# Side-chain changes in a minibinder against a dipeptide epimerase

The site on this Pseudomonadota dipeptide epimerase posed a mixed chemical problem: alanine, leucine and methionine side chains lay among polar and charged groups on helices and loops. A binder had to cover nonpolar surface while accommodating its water-loving neighbours. The starting design, a 94-residue minibinder, approached with two helices.

Target sequence: MQPLMRMRDETWPVSISAQVDIETWELESPFIIARGRQDDIVLTLVTLQSEGITGRGESCPVLHYGETPESVCKQIRAALLLLEQGMHWADLHDEMPAGAARNAVDCAVWDLVAKTSGKRVYEILGLQAPKTVETVYTLSVDTPENMAAAARNAGQYSKLKLKLGGGAIDCDRVRAIREAVPEKTLIADVNEYWTRGMLAEFLPVMAEVGLNMLEQPLKAGDDSDMDGIDRLVPVGADESCHVTGDLLKIRDYYDVVNIKLDKTGGLTEALRLKSKAEEFGLQTMTGCMLGTSLAMAPAHLIAQNCAYVDIDAPLLIGKDRPGGLHYNGGQVSASSPELWG

Starting binder: SEERRRRVAFLKRKLATLKAVFEKIEEEFDESMEEFKELKREGRATDGDFDELRVIFRIYFRLLGFIHEMEREIKREEEKLEEEEEEEEEEEER

Structure prediction before any mutation:
């Protein structure tokens, strides 16, 4: 199915007025991965208005991918100027590169079009109404002892995502956590910090502890180093897969594709990527950067029928926008029309 | 590692040139937008004028994407250079 053709079938909003804001959100607890520590996040918020109807989109600029809040807002403002002059988003979408800027605009446009049309985004797309999904809950990198304690204190979550930090201590981490929570589903994310030698050495330990999926062990761009590795545990591409066009170069090296709207540059490309990944026989997961329920709502649509779901960002921030998604433990309900789409 | 240092320096020089060109494209985009707004205010804007804005928009983003691609390549090369230097230091200390 072609999302932009579906969008063209709807009445286009008249006289769009648009703005972008930069927001800083303080985290209740530090978020720690192999690349570093965060105590806050900076988000962009696109607000579109047409005849009293408001559509919104949120994105998270990602420094690792060369984005800053300033560079993302520059890109957003360029698109917003053309939208305000009456240009249809379907004529602009593919001209913007994937990334946080297009994500915020694409999601805001989907929200505005749906509200203007009196339909839900899933209805416009011809999809079934979304069902509650179960997200993993992410544990930051720490000592094996502290991560095991965090896992024990995460009793309301049946599925955990473990951030690993590189090196042999990661094996100690996963053993300690599995001992602490023998029945939980565990996936792990290395964020590119293992070498090929480490991957070959550590994969048997990951299999031993019953790890369900290992995300991005090697650096993006070095994906062929996966060649010849016995994948005792399914391996997922995160940093290595941003858009549909990346699938051919990675499909032989990975079992799971992590779809994040800040990577795809919005819901439109995320739908394309998911469909193509399924056609190639790859499993999919939905992930997120840190963000509020406004960013998680379009991701929740992608999460439908994924093997893994990782939209726990509002839980990790410890606060959310008014009207946010309902989280009951790891169970995440679909978005209200008032929040998004 | 000397070869990699030379490659990094080369890429950085080309990136600086691309950024200078991009600044001119940004200026042209702003000018084209102001011209279009004036045409629209005067009731003279055509579908062709919209198409011209779309072409400028395309150029703007394609050049930005190329700049980002070069920035990523430089980052990868710098990381590999750093790794090579650490390995050389470790071998010298043995």
């Amino acid at each position: 199915m072609q999302p932009l053709m579906r969008m063209r079938d709807e009445t286009w909003p008249v006289s769009i007025s648009a703005q972008v804001d930069i927001e800083t959100w303080e985290l209740e607890s530090p978020f720690i991965i192999a690349r570093g520590r965060q105590d806050d996040i900076v988000l962009t918020l696109v607000t579109l208005q047409s005849e009293g109807i408001t559509g919104r989109g949120e994105s998270c600029p990602v420094l690792h991918y060369g984005e800053t809040p300033e560079s993302v807002c520059k890109q957003i403002r360029a698109a917003l100027l053309l939208l305000e002059q009456g240009m249809h988003w379907a004529d602009l979408h593919d001209e913007m590169p994937a990334g946080a800027a297009r994500n915020a605009v694409d999601c805001a446009v989907w929200d505005l079009v749906a509200k203007t049309s009196g339909k839900r985004v899933y209805e416009i797309l011809g999809l079934q109404a979304p069902k509650t999904v179960e997200t993993v809950y992410t544990l930051s990198v720490d000592t094996p002892e502290n991560m095991a304690a965090a896992a024990r204190n995460a009793g309301q979550y049946s599925k955990l995502k473990l951030k690993l930090g590189g090196g042999a201590i990661d094996c100690d981490r996963v053993r300690a956590i599995r001992e602490a929570v023998p029945e939980k589903t565990l996936i792990a994310d290395v964020n590119e910090y293992w070498t090929r030698g480490m991957l070959a050495e550590f994969l048997p330990v990951m299999a031993e502890v019953g790890l369900n999926m290992l995300e991005q062990p090697l650096k993006a761009g070095d994906d062929s180093d996966m060649d010849g590795i016995d994948r005792l545990v399914p391996v997922g591409a995160d940093e290595s897969c941003h858009v549909t066009g990346d699938l051919l170069k990675i499909r032989d090296y990975y079992d799971v594709v992590n779809i994040k709207l800040d990577k795809t540059g919005g819901l439109t490309e995320a739908l394309r990527l998911k469909s193509k990944a399924e056609e190639f026989g790859l499993q999919t997961m939905t992930g997120c950067m840190l963000g509020t329920s406004l960013a998680m709502a379009p991701a929740h649509l992608i999460a439908q029928n994924c093997a893994y779901v990782d939209i726990d960002a509002p839980l990790l921030i410890g606060k959310d926008r008014p009207g946010g998604l309902h989280y009951n433990g790891g169970q995440v309900s679909a978005s209200s029309p008032e929040l998004w789409g | 590692s000397e070869e990699r240092r030379r490659r990094v320096a080369f890429l950085k020089r080309k990136l600086a040139t691309l950024k200078a060109v991009f600044e001119k494209i940004e200026e042209e985009f702003d000018e084209s937008m102001e011209e279009f707004k004036e045409l629209k205010r005067e009731g003279r804007a055509t579908d062709g004028d919209f198409d011209e804005l779309r072409v400028i928009f395309r150029i703007y983003f394609r050049l930005l994407g190329f700049i980002h691609e070069m920035e990523r390549e430089i980052k990868r090369e710098e990381e590999k250079l750093e790794e090579e230097e650490e390995e050389e230091e470790e071998e010298e200390e043995r």

Nothing was measured; every structure was computed, and every binding outcome was inferred from those structures. Each round was compared with the parent, the best design up to that point. Residues belong to the binder unless identified as the target's.

## Round 1. Lys37His/Arg54Asn/Arg62Tyr

Given Lys37His/Arg54Asn/Arg62Tyr, the binder was predicted to bind worse, and the parent was kept. On helix 2, Arg54 had formed a salt bridge with target Asp91, whereas the shorter, neutral asparagine rested against target Met87. Positions 37 and 62 lost only marginal contacts, suggesting, without isolating, a role for position 54.

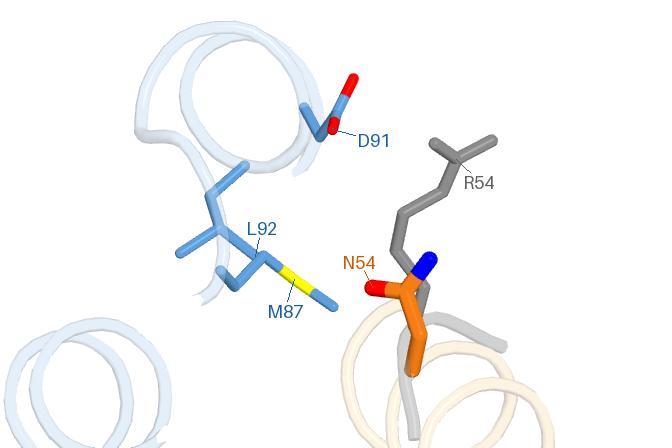
Arg54Asn, with the old side chain in gray, the new in orange, and target Met87, Asp91 and Leu92 in blue. Only one of the repeated predictions is pictured each time, with dashes for its possible hydrogen bonds; the text counts only contacts that most of the models share.

## Round 2. Lys37Tyr/Phe61Leu/Leu64Thr

The mutant Lys37Tyr/Phe61Leu/Leu64Thr was predicted to be strongly affinity-reducing and was dropped. The Phe61 ring on helix 2 had spanned target Gln75, Ala78, Glu95, Met96 and Pro97; leucine reached only Gln75 and Met96. Contacts at the other two positions changed little, so the missing ring was a plausible cause.

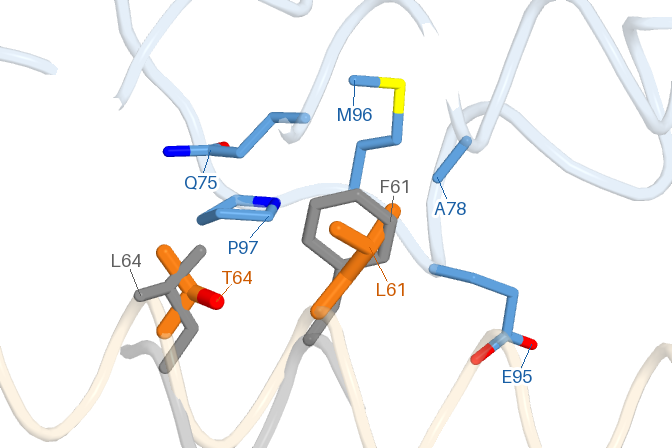
Phe61Leu/Leu64Thr with target Gln75, Ala78, Glu95, Met96 and Pro97.

## Round 3. Glu26Thr/Lys75Ile/Glu83Ala

Glu26Thr/Lys75Ile/Glu83Ala left a weaker predicted binder, which was set aside. Glu26 on helix 1 and Glu83 on helix 2 lost salt bridges to target Lys74 and Lys219, respectively. Isoleucine could not replace the hydrogen bonds from Lys75 to target His64. Any of these polar losses could have contributed.

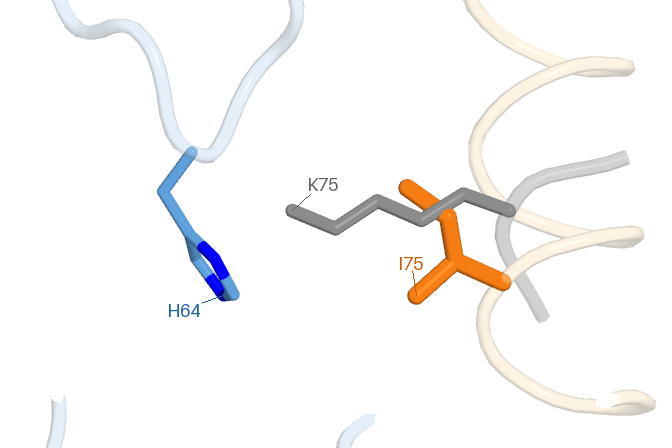
Lys75Ile with target His64.

## Round 4. Phe36Tyr/Lys40Phe/Tyr60Phe

Modelling suggested that Phe36Tyr/Lys40Phe/Tyr60Phe hindered recognition, so the parent stood. On helix 1, Tyr36 still lay against target Gln85, but Phe40 lacked the amine through which lysine had hydrogen-bonded to that residue's backbone, a possible cost. Position 60 remained peripheral.

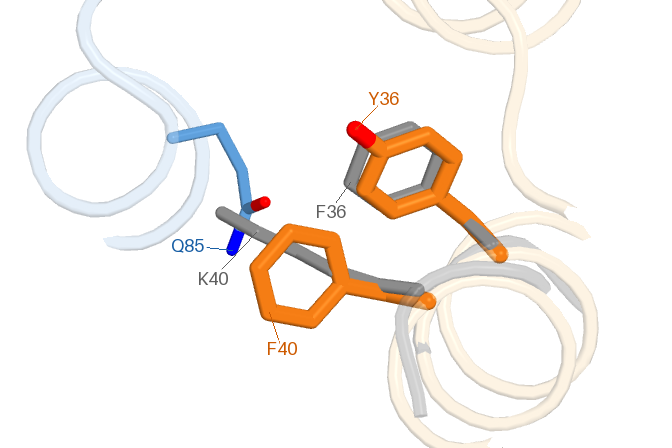
Phe36Tyr/Lys40Phe with target Gln85, the old binder superimposed on the new pose.

## Round 5. Leu64Gln

With Leu64Gln in place, the binder roughly matched the parent in predicted binding and did not replace it. Glutamine preserved this helix 2 contact with target Gln75 and added a hydrogen bond, which perhaps only repaid the cost of removing water from the amides.

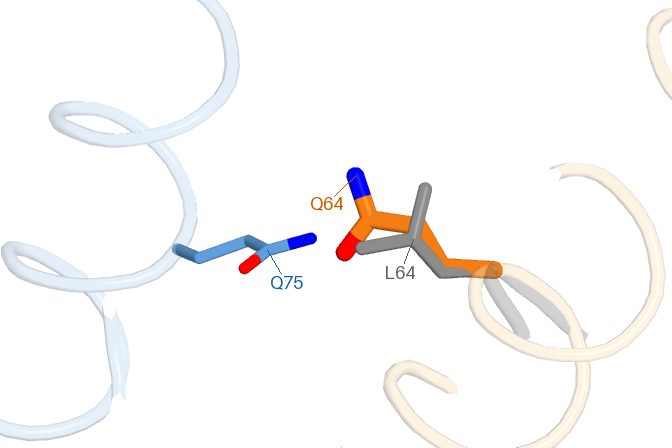
Leu64Gln with target Gln75.

## Round 6. Phe57Ile

When Phe57Ile was made, predicted binding improved, and this design became the parent. On helix 2, phenylalanine had touched target Ala79, Leu82, Leu92, Glu95 and Met96; isoleucine settled against target Ala78 and Leu82. Phe29 and Tyr60 now met target Lys74, and Phe36 met target Leu81, although Phe50 and Leu53 left target Met87 and Leu82, respectively. The compact, branched side chain may have let both helices seat better.

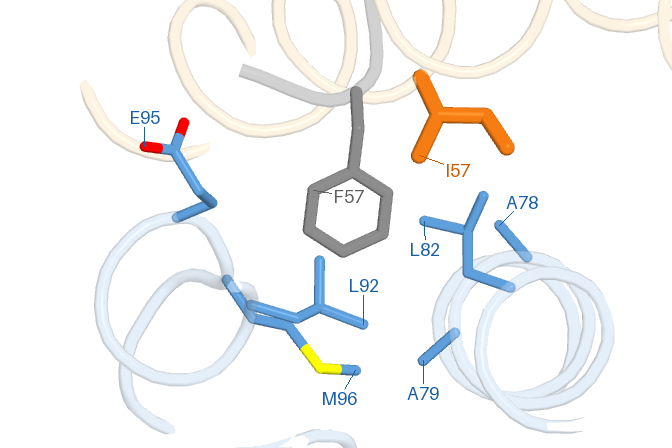
Phe57Ile with target Ala78, Ala79, Leu82, Leu92, Glu95 and Met96.

## Round 7. Phe36Leu/Arg62Tyr/Glu83Phe

Given Phe36Leu/Arg62Tyr/Glu83Phe, the binder was expected to bind far worse and was discarded. Leu36 retained target Leu81 but lost target Gln85, and Tyr62 gave up arginine's salt bridge to target Glu95. These losses apparently outweighed any relief from removing Glu83, which had sat near the like-charged target Asp222 and Asp225.

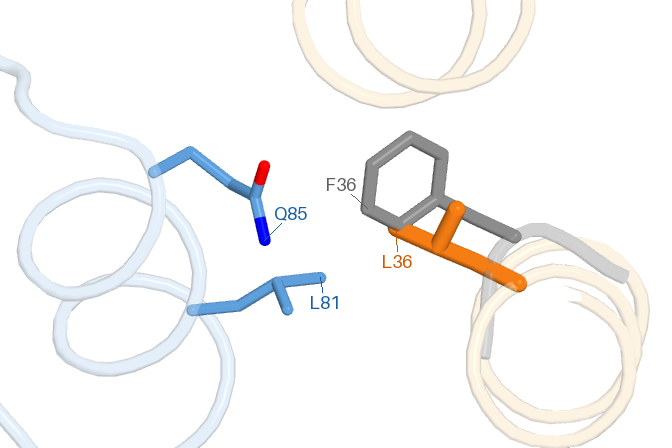
Phe36Leu with target Leu81 and Gln85.

## Round 8. Phe36Tyr

The mutant Phe36Tyr was computed to be affinity-neutral and was not retained. The ring still covered target Leu81 and Gln85, and a new hydrogen bond to the latter brought no evident benefit. This suggested that the other changes had caused the decline in round 4, albeit on an earlier parent.

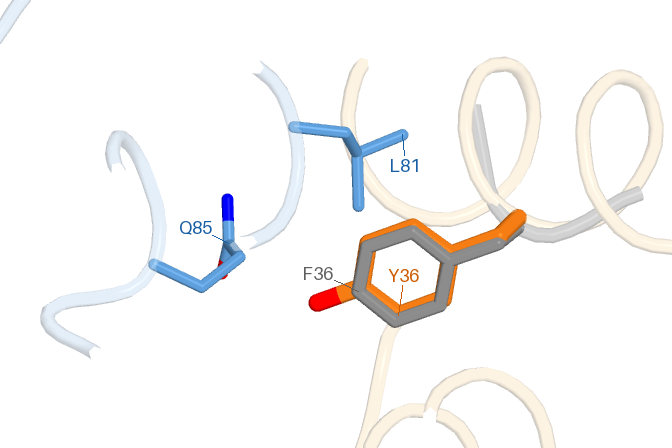
Phe36Tyr with target Leu81 and Gln85.

## Round 9. Leu53Pro

Leu53Pro left the binder weaker in the prediction, and the parent remained. Leucine had leaned on target Leu81, while proline only grazed target Leu82. Other contacts rearranged, with Phe29 and Asp30 both losing target Lys74. Proline lacks a backbone amide hydrogen and may have distorted helix 2.

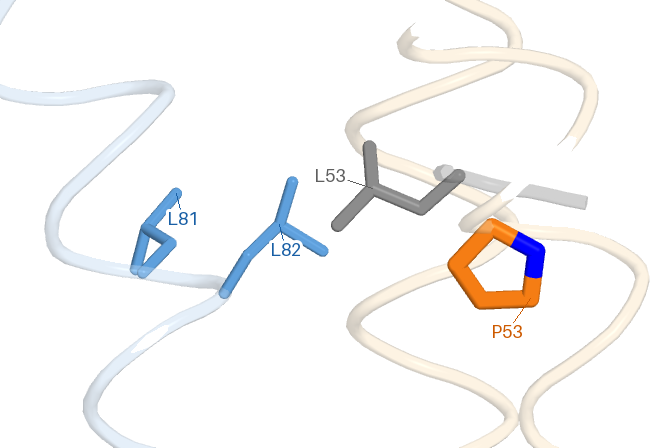
Leu53Pro with target Leu81 and Leu82.

## Round 10. Asp30Ser/Leu53Asn/Ile57Met

Modelling suggested that Asp30Ser/Leu53Asn/Ile57Met greatly hindered recognition, and the changes were dropped. Position 30 lost its salt bridge to target Lys74, and position 53 its nonpolar contact with target Leu81. The longer Met57 left target Ala78 and extended to target Met87, Leu92 and Glu95. The pose also shifted, obscuring each change's share.

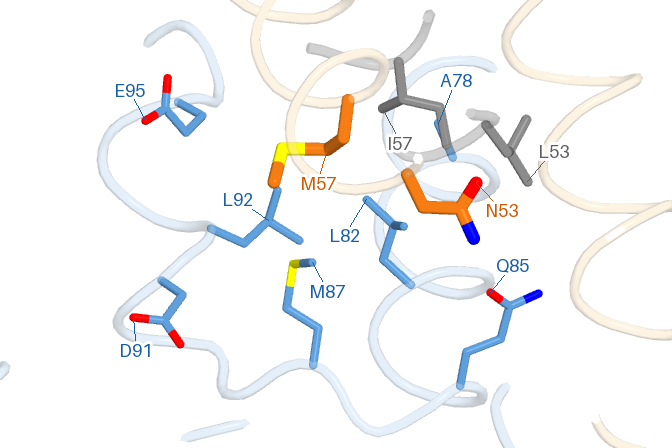
Ile57Met/Leu53Asn with target residues including Ala78, Leu82, Met87, Leu92 and Glu95.

## Round 11. Phe29Leu/Phe61Arg/Arg76Lys

With Phe29Leu/Phe61Arg/Arg76Lys in place, the binder was predicted to underperform the parent, which was kept. Of the broad Phe61 footprint, arginine retained only target Met96; its charged tip probably suited this largely nonpolar patch poorly. Leu29 also lost target Ala78, and Lys76 merely brushed target Gly221, where arginine had rested.

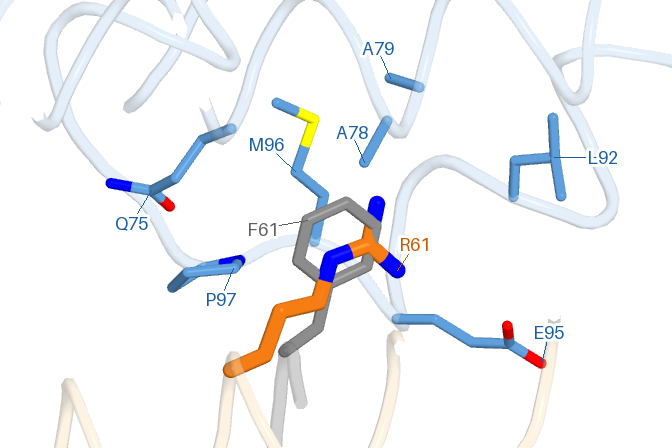
Phe61Arg with target residues including Gln75, Leu92, Met96 and Pro97.

## Round 12. Thr17Ala/Phe61Leu/Arg76Tyr

When Thr17Ala/Phe61Leu/Arg76Tyr was made, predicted binding was poorer, and the parent stayed. Position 17 lay outside the interface, and position 76 moved from target Gly221 onto target Lys249. Leu61 held only target Met96, again implicating loss of the ring, although not in isolation.

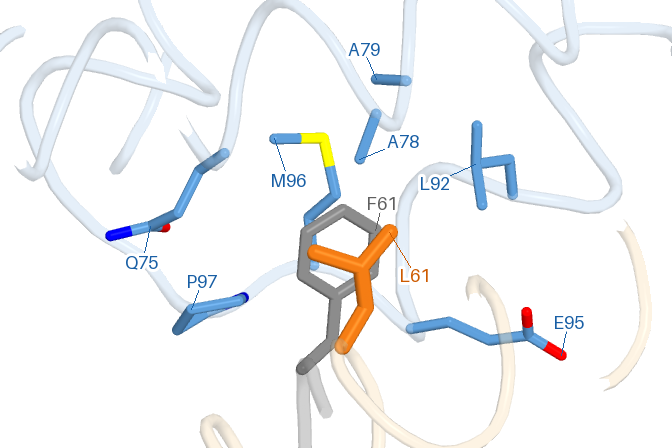
Phe61Leu with target residues including Gln75, Leu92, Met96 and Pro97.

## Round 13. Phe36Tyr/Tyr60Glu/Phe61Arg

Given Phe36Tyr/Tyr60Glu/Phe61Arg, the binder was predicted to bind far worse and was rejected. It adopted a different pose, in which none of the three positions engaged the target steadily. Because Phe36Tyr alone had been neutral, the likelier cause was replacing two adjacent rings, previously against target Lys74 and the target Met96 patch, with charges.

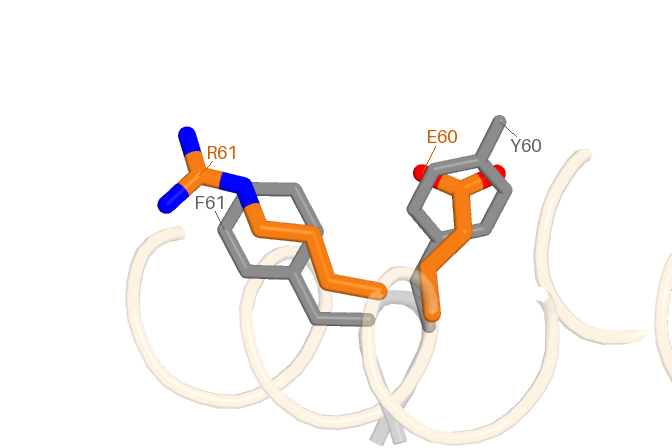
Phe61Arg/Tyr60Glu, with the old binder superimposed on the new pose and no target residue near enough to draw.

## Round 14. Arg58Lys/Arg72Lys/Arg76Tyr

The mutant Arg58Lys/Arg72Lys/Arg76Tyr was predicted to be affinity-neutral and was not adopted. Lys58 stayed against target Glu95 without the former salt bridge, Lys72 lost only glancing contacts, and Tyr76 kept target Gly221. These helix 2 positions appeared not to require arginine.

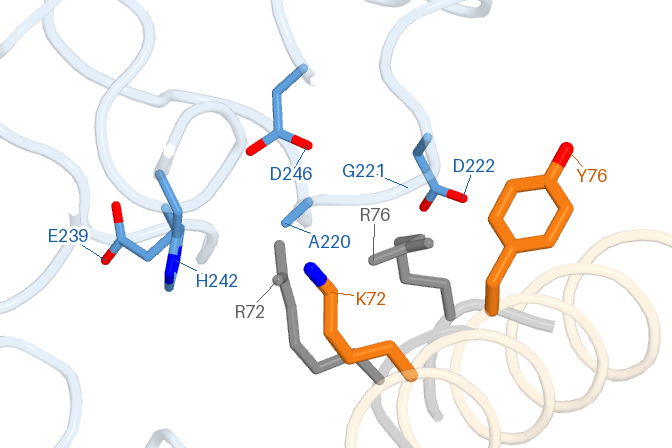
Arg76Tyr/Arg72Lys with target residues including Gly221, Glu239 and His242.

## Round 15. Phe50Thr

Phe50Thr left an about equally good predicted binder, and the parent was retained. Threonine on helix 2 kept target Gln85 but lost target Leu82. Elsewhere, Tyr60 left target Lys74, while Lys40 gained a salt bridge to target Glu84. The ring was either dispensable or compensated for.

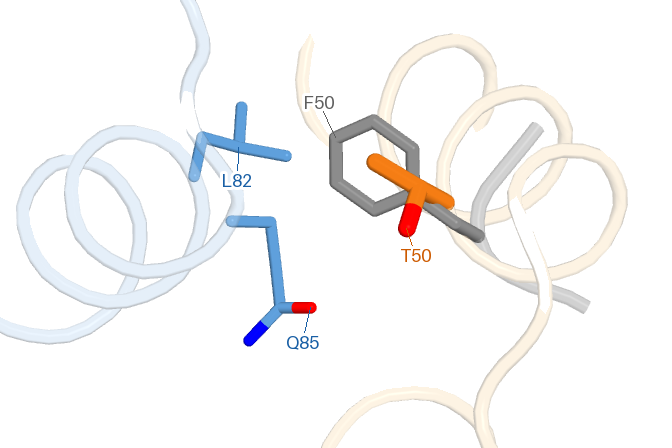
Phe50Thr with target Leu82 and Gln85.

## Round 16. Glu42Ser/Arg54His/Leu64Val

Modelling suggested that Glu42Ser/Arg54His/Leu64Val enhanced recognition, and all three changes were carried forward. In this parent, Arg54 had lain against target Leu82 and Met87 without its original salt bridge. Histidine kept both contacts and hydrogen-bonded to target Glu95, so its compact polar ring plausibly suited this boundary between nonpolar and acidic surface. Val64 still met target Gln75, position 42 stayed off the interface, and Arg62 lost its salt bridge to target Glu95. No single change could be credited.

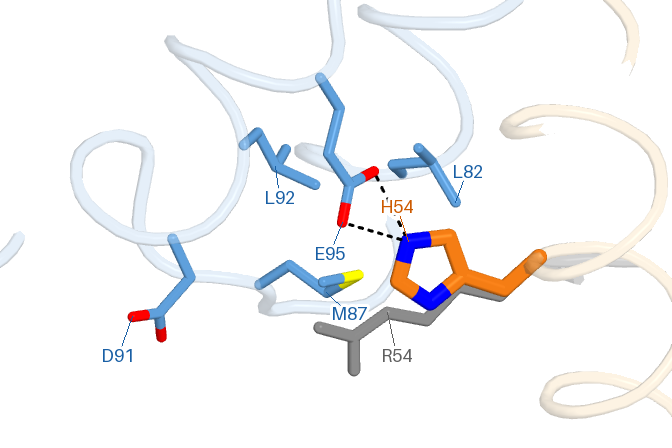
Arg54His with target Leu82, Met87, Asp91, Leu92 and Glu95.

## Round 17. Phe36Tyr

With Phe36Tyr in place, the binder was predicted to roughly match the new parent, and phenylalanine was kept. As in round 8, tyrosine preserved contact with target Leu81 and Gln85 and hydrogen-bonded to the latter, perhaps no more favorably than water could.

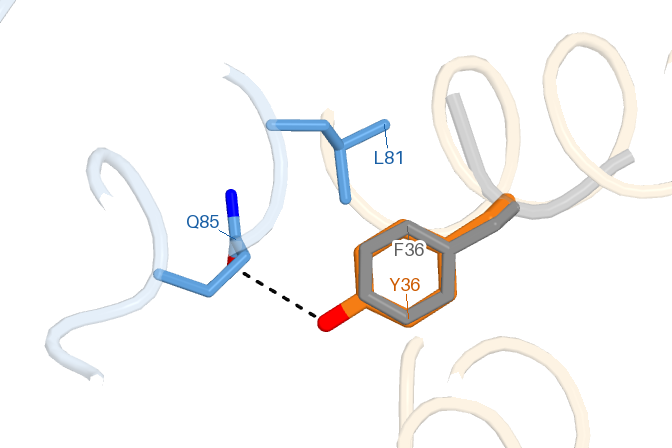
Phe36Tyr with target Leu81 and Gln85.

## Final design and preferences of the site

The best design came from round 16. It carried Glu42Ser/Arg54His/Phe57Ile/Leu64Val and was predicted to bind far better than the start, with a confidently modelled interface.

Final binder: SEERRRRVAFLKRKLATLKAVFEKIEEEFDESMEEFKELKRSGRATDGDFDELHVIIRIYFRLVGFIHEMEREIKREEEKLEEEEEEEEEEEER

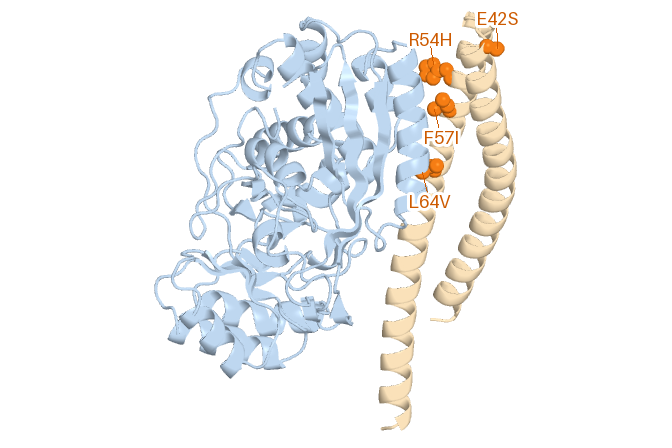
The final complex, with the target in pale blue, the binder in pale orange and side chains differing from the start as orange spheres.

The predictions favored a nonpolar centre on helix 2: a broad ring at position 61 over the patch around target Met96, compact isoleucine at 57 against target Ala78 and Leu82, and leucine at 53 against target Leu81. Only Phe57Ile was an isolated gain; histidine at 54, beside target Glu95, was favored as part of a combination. Helix 1 contributed rings at 29 and 36, with phenylalanine or tyrosine serving equally at 36. The favored designs also kept acids at 26 and 30 facing target Lys74, and a hydrogen-bond donor at 75 for target His64.

Positions 50, 58, 64, 72 and 76 tolerated some substitution, and extra hydrogen bonds at 36 or 64 brought no clear gain. The predictions disfavored proline at 53, combinations that stripped away several polar contacts, and every combination that replaced the ring at 61 with leucine or arginine.